Q: What are the target and the starting design, and how do they sit together?

A: The target is a DUF3820 family protein, possibly just one domain of it, and the binder is a nanobody.

Target: MHDLSFGLHAECLYFPRLLNDTTAPAMTPETLELLVTREMPFGKYKGRILADLPGPYLNWFAREGFPKGELGGLLALMQEIDHNGLSDLLDPLRAKHGKPKPRH

Starting nanobody: QVQLVESGGGLVQAGGTLKLSCAASGSISGIVQMAWYRQAPGKQRELVASILIFGKKKYADSVKGRFTISKDNAENTLYLRMNSLKPEDTAVYYCKALKMYYYTIPSYWGQGTQVTVSS

A model of the two together, with the target as the first chain:
């Protein structure tokens, strides 16, 4: 009863270049950098960088399902970062791209 | 797979000093945070100190100014220097690592080392 295998398999079929089964490094600077450079392409927070999406919004995706493809993966990663209290991990990348944390 | 092995615990008098070590081995590429947690009998496990891969450190208020977290990247070893120990610091101390793996951040724990501070 493990629905994750079906989702991962389907994503492999549609995005072979992104899902090259050579294990990508467990962390790459390029992957984290996308969180501070990519913008949400739709919805209530269209235009915000993914790192600025509110926790409750990310949690909604976690409950209802993330979009397929690269965007869904980045949203899932951002939700994991928020969930683990790791937002400060992005600070050097925010500084590099001129994207300071929003205030509360 | 990340293996974490703590050492350096023991019995010490109040006011004393201990240095804990946590040797990390296995697939350690991609660790983004390491931390020390502790659990006293009858209490929930609590964060003591953490260090991000870029060097930013955080401490629990109860240990600020007394404890210092550090990491030796060449040896892949996390340290906790504990000065001015109090009986309230008595606990099992655990090493934790958070590693990025694809779009998830699994955690890994050591088995713990006992610290006992006698009055």
């Amino acid at each position: 009863m493990h629905d994750l295998s079906f989702g991962l398999h389907a994503e492999c079929l549609y995005f072979p270049r992104l899902l090259n089964d050579t294990t990508a490094p467990a962390m790459t600077p390029e992957t984290l950098e996308l969180l501070v450079t990519r913008e949400m392409p739709f919805g209530k927070y269209k235009g915000r960088i993914l790192a600025d999406l509110p926790g409750p919004y990310l949690n909604w995706f976690a409950r209802e399902g993330f979009p397929k493809g690269e965007l869904g993966g980045l949203l899932a990663l951002m939700q994991e970062i928020d969930h683990n209290g790791l937002s400060d991990l992005l600070d050097p990348l925010r500084a590099k791209h001129g994207k300071p944390k929003p205030r509360h | 797979q990340v293996q974490l092995v703590e050492s350096g615990g023991g019995l010490v008098q109040a006011g004393g000093t201990l240095k804990l070590s946590c040797a990390a081995s296995g697939s350690i590429s991609g660790i983004v945070q390491m931390a020390w947690y502790r659990q006293a009998p009858g209490k929930q496990r609590e964060l003591v100190a953490s260090i991000l891969i870029f060097g930013k450190k955080k401490y629990a208020d109860s240990v600020k100014g007394r404890f210092t977290i550090s990491k030796d990247n060449a040896e892949n070893t996390l340290y906790l220097r504990m000065n001015s120990l109090k009986p309230e610091d008595t606990a099992v101390y655990y090493c934790k690592a958070l590693k990025m793996y694809y779009y998830t951040i699994p955690s890994y724990w050591g088995q713990g080392t006992q610290v006992t501070v006698s009055s």

Numbering runs sequentially along each chain, not by an antibody scheme. All structures and binding outcomes here come from computation, not measurement.

The nanobody lies against a largely helical, hydrophobic surface. In CDR1, V32 rests on target L89 and Q33 on target L86. In CDR2, F54 covers target L89 and P92, while L52, K56 and K58 gather around target D88, both lysines forming salt bridges. CDR3 sets L98, M100, Y103 and I105 against a patch that includes target L77, I81 and L86.

Q: What does the swap F54->Y do to the nanobody?

A: The mutant is predicted to bind more tightly and becomes the best design so far. The CDR2 ring lies on target L89 and P92 both before and after, although the pose shifts. Tyrosine keeps the flat face that suits leucine and proline and adds a hydroxyl, but the unchanged contacts leave the gain unexplained.

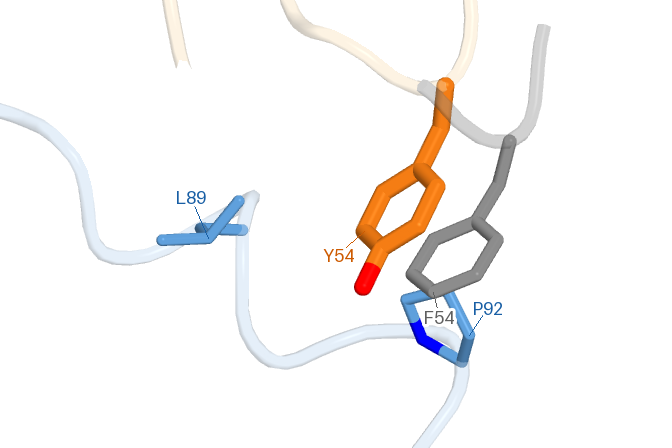
F54->Y beside target L89 and P92, with the old side chain gray, the new one orange and target residues blue. Throughout, dashed lines are the polar contacts of just the one model drawn; the text counts only contacts that most of the models share.

Q: Building on that, what about V32->A, Y54->F and Y101->N together?

A: Predicted binding is much weaker, and no reliable pose emerges. Binder V32 has been touching target L89, and Y54 target L89 and P92, while Y101 in CDR3 has no consistent partner. Phenylalanine at 54 works in the starting design, so suspicion falls on the other swaps. Alanine may be too short to reach the leucine, but its effect is not isolated.

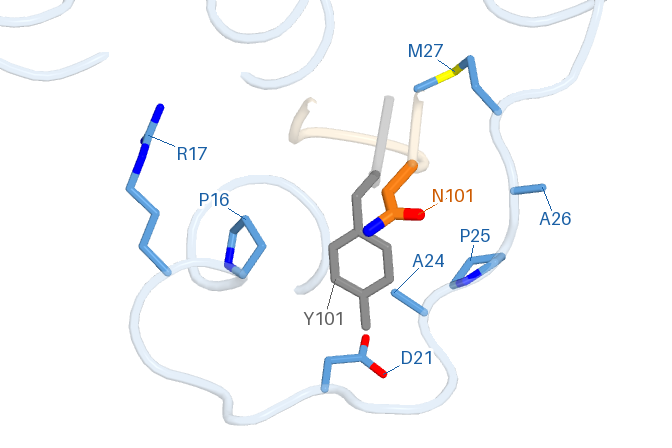
Y101->N with target residues including R17, D21, A24 and M27.

Q: And S29->F, in CDR1?

A: This is expected to be a much weaker binder, with no dependable placement on the target. The serine makes no lasting target contact, so lost contacts cannot explain it. A bulky ring might disturb the loop that presents binder V32.

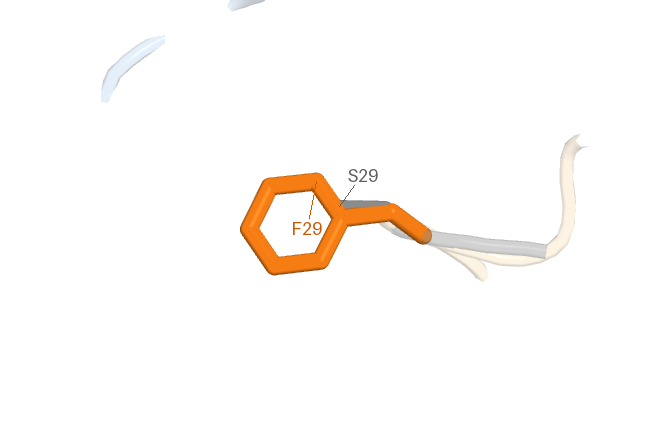
S29->F laid onto the earlier design's pose, with no target residue close enough to draw.

Q: How does Q33->K with Y103->S fare?

A: It is predicted to bind more weakly. The CDR1 lysine keeps glutamine's contact with target L86 and adds a hydrogen bond to the backbone of target G85. In the shifted pose, binder I105 also reaches target N84. However, Y103 in CDR3 has been lying against target T31, G73 and L77, whereas serine only brushes target A24, P25 and M27. Losing the ring plausibly outweighs the additions.

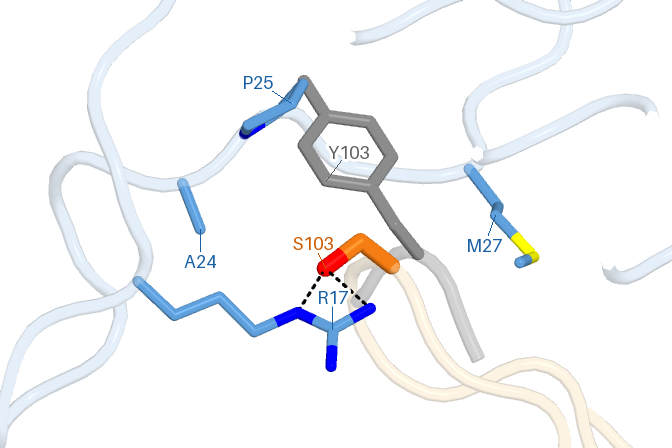
Y103->S near target R17, A24, P25 and M27, with the old binder laid onto the new pose.

Q: What if Y103->S is paired with Y102->L instead?

A: The mutant is expected to bind much more weakly. Binder Y102 gives up its contact with target A24, and as the pose moves, the leucine only grazes target P25, M27, T31 and L77. S103 skims target A76, L77 and E80. Removing neighbouring rings seems to leave this part of CDR3 without a firm seat.

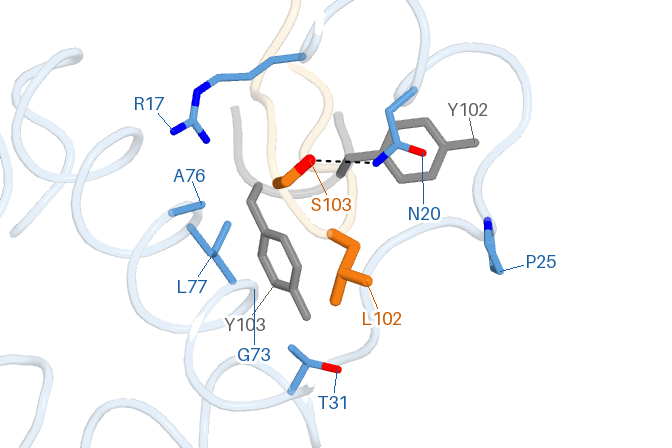
Y102->L and Y103->S with target residues including P25, T31, A76 and L77.

Q: What happens with L98->Y?

A: Predicted binding is weaker. This CDR3 position touches target N84 and L86 with either side chain, but the pose changes. The contacts offer no clear cause; perhaps the longer, rigid ring fits against the target leucine less comfortably.

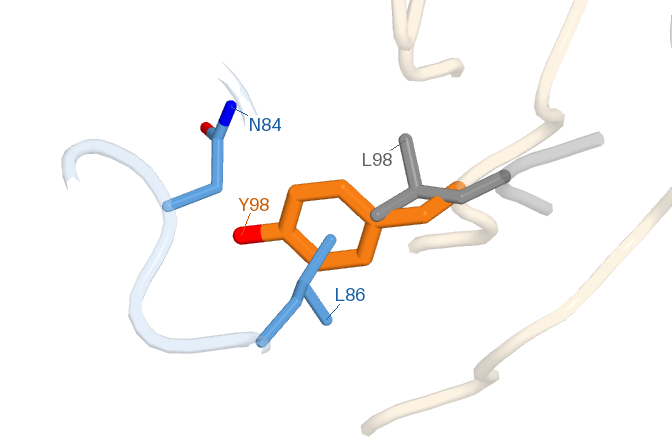
L98->Y beside target N84 and L86.

Q: And V32->E?

A: It is predicted to bind far more weakly, and its position on the target becomes uncertain. The valine makes a hydrophobic contact with target L89. Glutamate would put a charge against that leucine, probably giving up surrounding water without compensation.

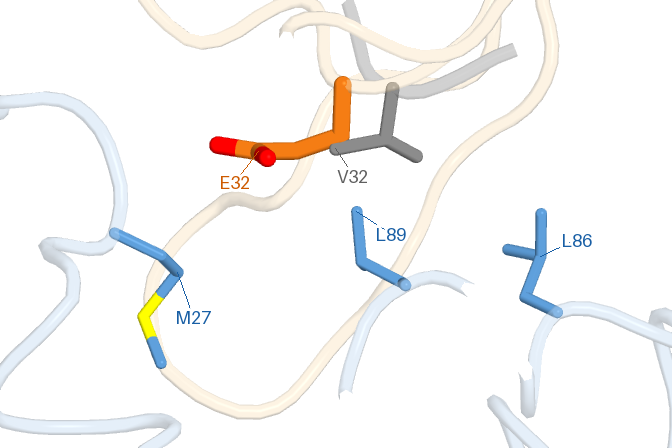
V32->E with target M27, L86 and L89.

Q: What comes of Y102->R plus I105->L?

A: Predicted binding is about the same, so the best design so far still carries only F54->Y. Binder position 102 trades its contact with target A24 for a light touch on target L19. Leucine at 105 keeps target E80 and I81 and exchanges target L86 for L77, while binder Y103 gains target L74 in the shifted pose. Both positions appear to have some latitude, though opposing effects could cancel.

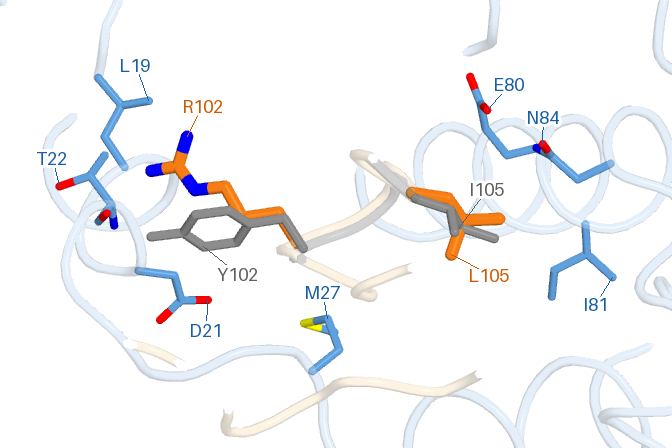
Y102->R and I105->L with target residues including L19, E80, I81 and N84.

Q: How about G30->S, M100->L and Y102->G?

A: This mutant is expected to be a stronger binder, and all three swaps join Y54 in the best design so far. In CDR3, L100 keeps methionine's contacts with target L32 and L77 and adds target P29 as the pose shifts. G102 loses target A24 and just brushes target T31. In CDR1, S30 grazes target Y14, where glycine has no stable contact. Leucine may fit the hydrophobic patch better, and glycine may let CDR3 settle, but the credit cannot be divided.

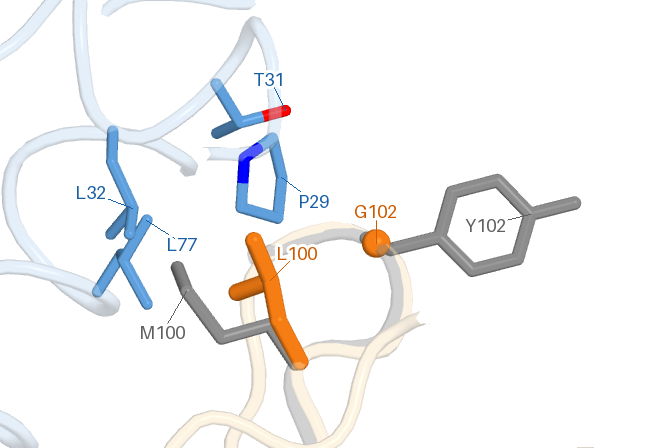
M100->L and Y102->G near target P29, T31, L32 and L77, with the old binder laid onto the new pose.

Q: From that design, what does G55->T do?

A: Predicted binding is far weaker, with no trustworthy pose. The glycine has no regular target contact, but it sits in CDR2 between Y54 and K56, which both do. Glycine permits backbone angles that branched threonine resists, so the loop's shape may depend on it.

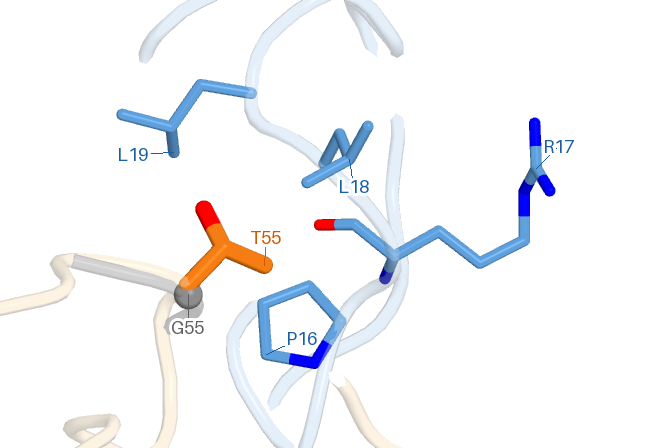
G55->T laid onto the earlier design's pose, near target P16, R17, L18 and L19.

Q: What about L52->I, L98->V and Y103->D?

A: The mutant is predicted to bind much more weakly and finds no convincing pose. Beforehand, binder L52 leans on target D88, L98 on target L86, and Y103 on target T31, G73, L74 and L77. Both leucines become residues that branch next to the backbone, and a ring on a mostly nonpolar patch becomes a small acid. Any of these could be responsible.

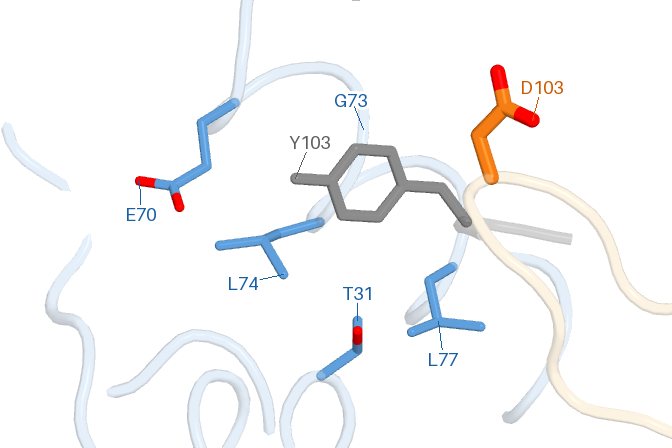
Y103->D laid onto the earlier design's pose, with target T31, E70, G73, L74 and L77.

Q: And G55->W with Y103->I?

A: A much weaker binder is expected, and no placement is reliable. Isoleucine is hydrophobic but lacks the broad face that Y103 spreads over target T31, G73, L74 and L77. Yet the mutant also replaces the CDR2 glycine, where threonine alone is damaging, so it says little about isoleucine itself.

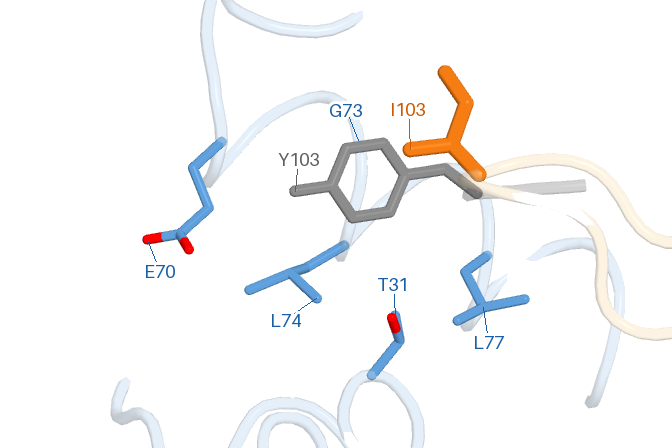
Y103->I laid onto the earlier design's pose, with target T31, E70, G73, L74 and L77.

Q: How do G102->I and Y103->F turn out?

A: Predicted binding is much weaker, and the pose is unresolved. Phenylalanine keeps the ring that covers target G73, L74 and L77, losing only the hydroxyl. Isoleucine adds branched bulk where glycine lightly meets target T31. Larger residues occupy binder position 102 in earlier designs, so size alone is an incomplete explanation. Either the branching or the missing hydroxyl might matter.

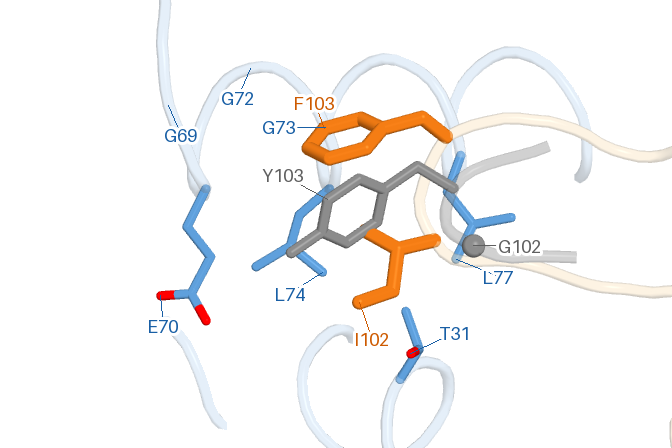
G102->I and Y103->F laid onto the earlier design's pose, with target residues including T31, G73, L74 and L77.

Q: What follows from L52->V and I105->V?

A: This pair is predicted to bind far more weakly. V52 no longer holds against target D88. I105 has been touching target L77 and E80, with a backbone hydrogen bond to E80, but valine retains only the packing against E80. The pose moves, binder L100 loses target L77, and binder K56 comes near target K101, a like charge. Both valines are probably too short to maintain the fit.

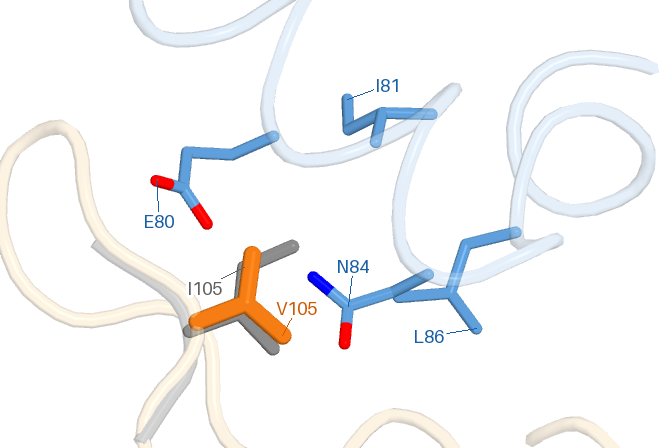
I105->V near target E80, I81, N84 and L86, with the old binder laid onto the new pose.

Q: What about V32->Y, Y54->W and G55->T?

A: The mutant is expected to bind much more weakly, with no settled pose. Binder V32 has been touching target L89, while Y54 rests on target D88, L89 and P92 and hydrogen-bonds to the D88 backbone. Bigger rings could crowd that area, but G55->T causes a large predicted loss by itself, so neither can be judged.

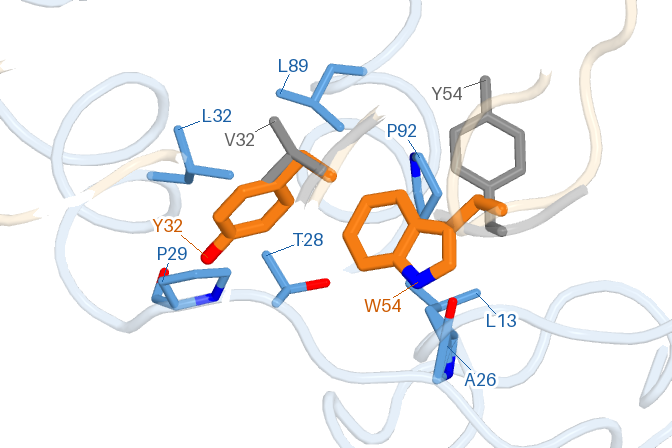
V32->Y and Y54->W laid onto the earlier design's pose, with target residues including P29, L32, L89 and P92.

Q: And K56->M together with Y103->E?

A: Predicted binding is far weaker, and no pose is dependable. Methionine cannot reproduce K56's salt bridge to target D88. Glutamate replaces the ring over target T31, G73, L74 and L77 with a charge, near the acidic target E70. Both changes look chemically unfavorable, though their shares are unknown.

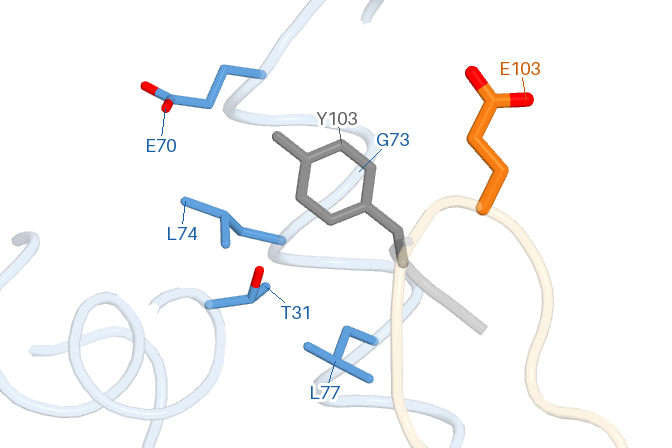
Y103->E laid onto the earlier design's pose, with target T31, E70, G73, L74 and L77.

Q: What do V32->L and I53->Y do?

A: The mutant is predicted to bind much more tightly, and both swaps enter the best design so far. Binder L32 keeps target L89 and also reaches the target's own L32. In CDR2, position 53 leaves target Y14 and F15; the tyrosine lies on target L89 and P92 and hydrogen-bonds to the L89 backbone. With the shift in pose, binder Y54 stops packing against target D88 and L89, and K56 against D88, though their polar bonds to D88 remain. The pair seems to enclose target L89 more fully, but neither swap is tested alone.

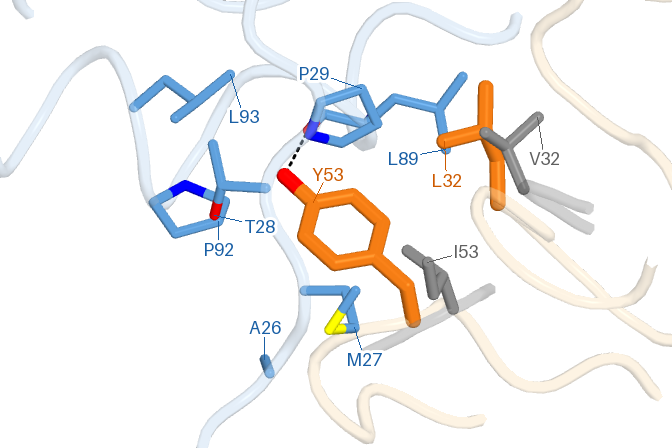
V32->L and I53->Y with target residues including M27, P29, L89, P92 and L93.

Q: On that background, what does T104->S do?

A: Predicted binding is essentially unchanged, and the swap is not kept. The pose shifts, but either CDR3 residue only skims target L77 and E80, suggesting that threonine's extra methyl contributes little.

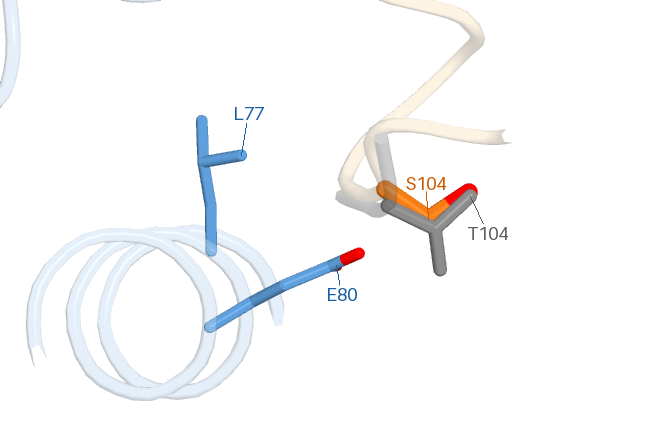
T104->S near target L77 and E80, with the old binder laid onto the new pose.

Q: Which design is best overall?

A: The one carrying G30->S, V32->L, I53->Y, F54->Y, M100->L and Y102->G. It is predicted to bind much more tightly than the start, with a confidently modelled interface.

Final nanobody: QVQLVESGGGLVQAGGTLKLSCAASGSISSILQMAWYRQAPGKQRELVASILYYGKKKYADSVKGRFTISKDNAENTLYLRMNSLKPEDTAVYYCKALKLYGYTIPSYWGQGTQVTVSS

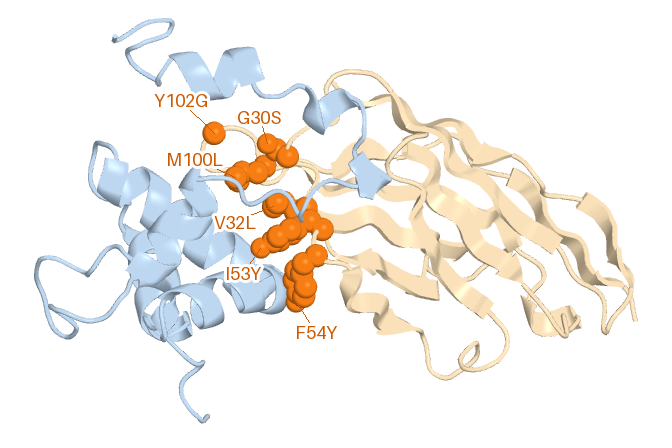
The whole final complex, with the target pale blue, the binder pale orange and side chains that differ from the start as orange spheres.

Q: So what does this target want from a binder?

A: The predictions favor hydrophobic cover for its helices, edged with polar bonds. Around target L89 and P92, that means leucine at binder position 32 and tyrosines at 53 and 54, which also hydrogen-bond to the target backbone. Target D88 is served by binder L52 and by salt bridges from K56 and K58.

In CDR3, they favor leucines at 98 and 100 against target L86 and L77, and isoleucine or perhaps leucine at 105 against target L77, E80 and I81. Tyrosine at 103 covers target T31, G73 and L74. Every mutant replacing it has weaker predicted binding, although each carries other swaps too.

They argue against an acid at binder position 32, bulky rings at 29 or 98, shortening 52 and 105 together, and replacing G55, which seems to matter through loop shape rather than direct contact.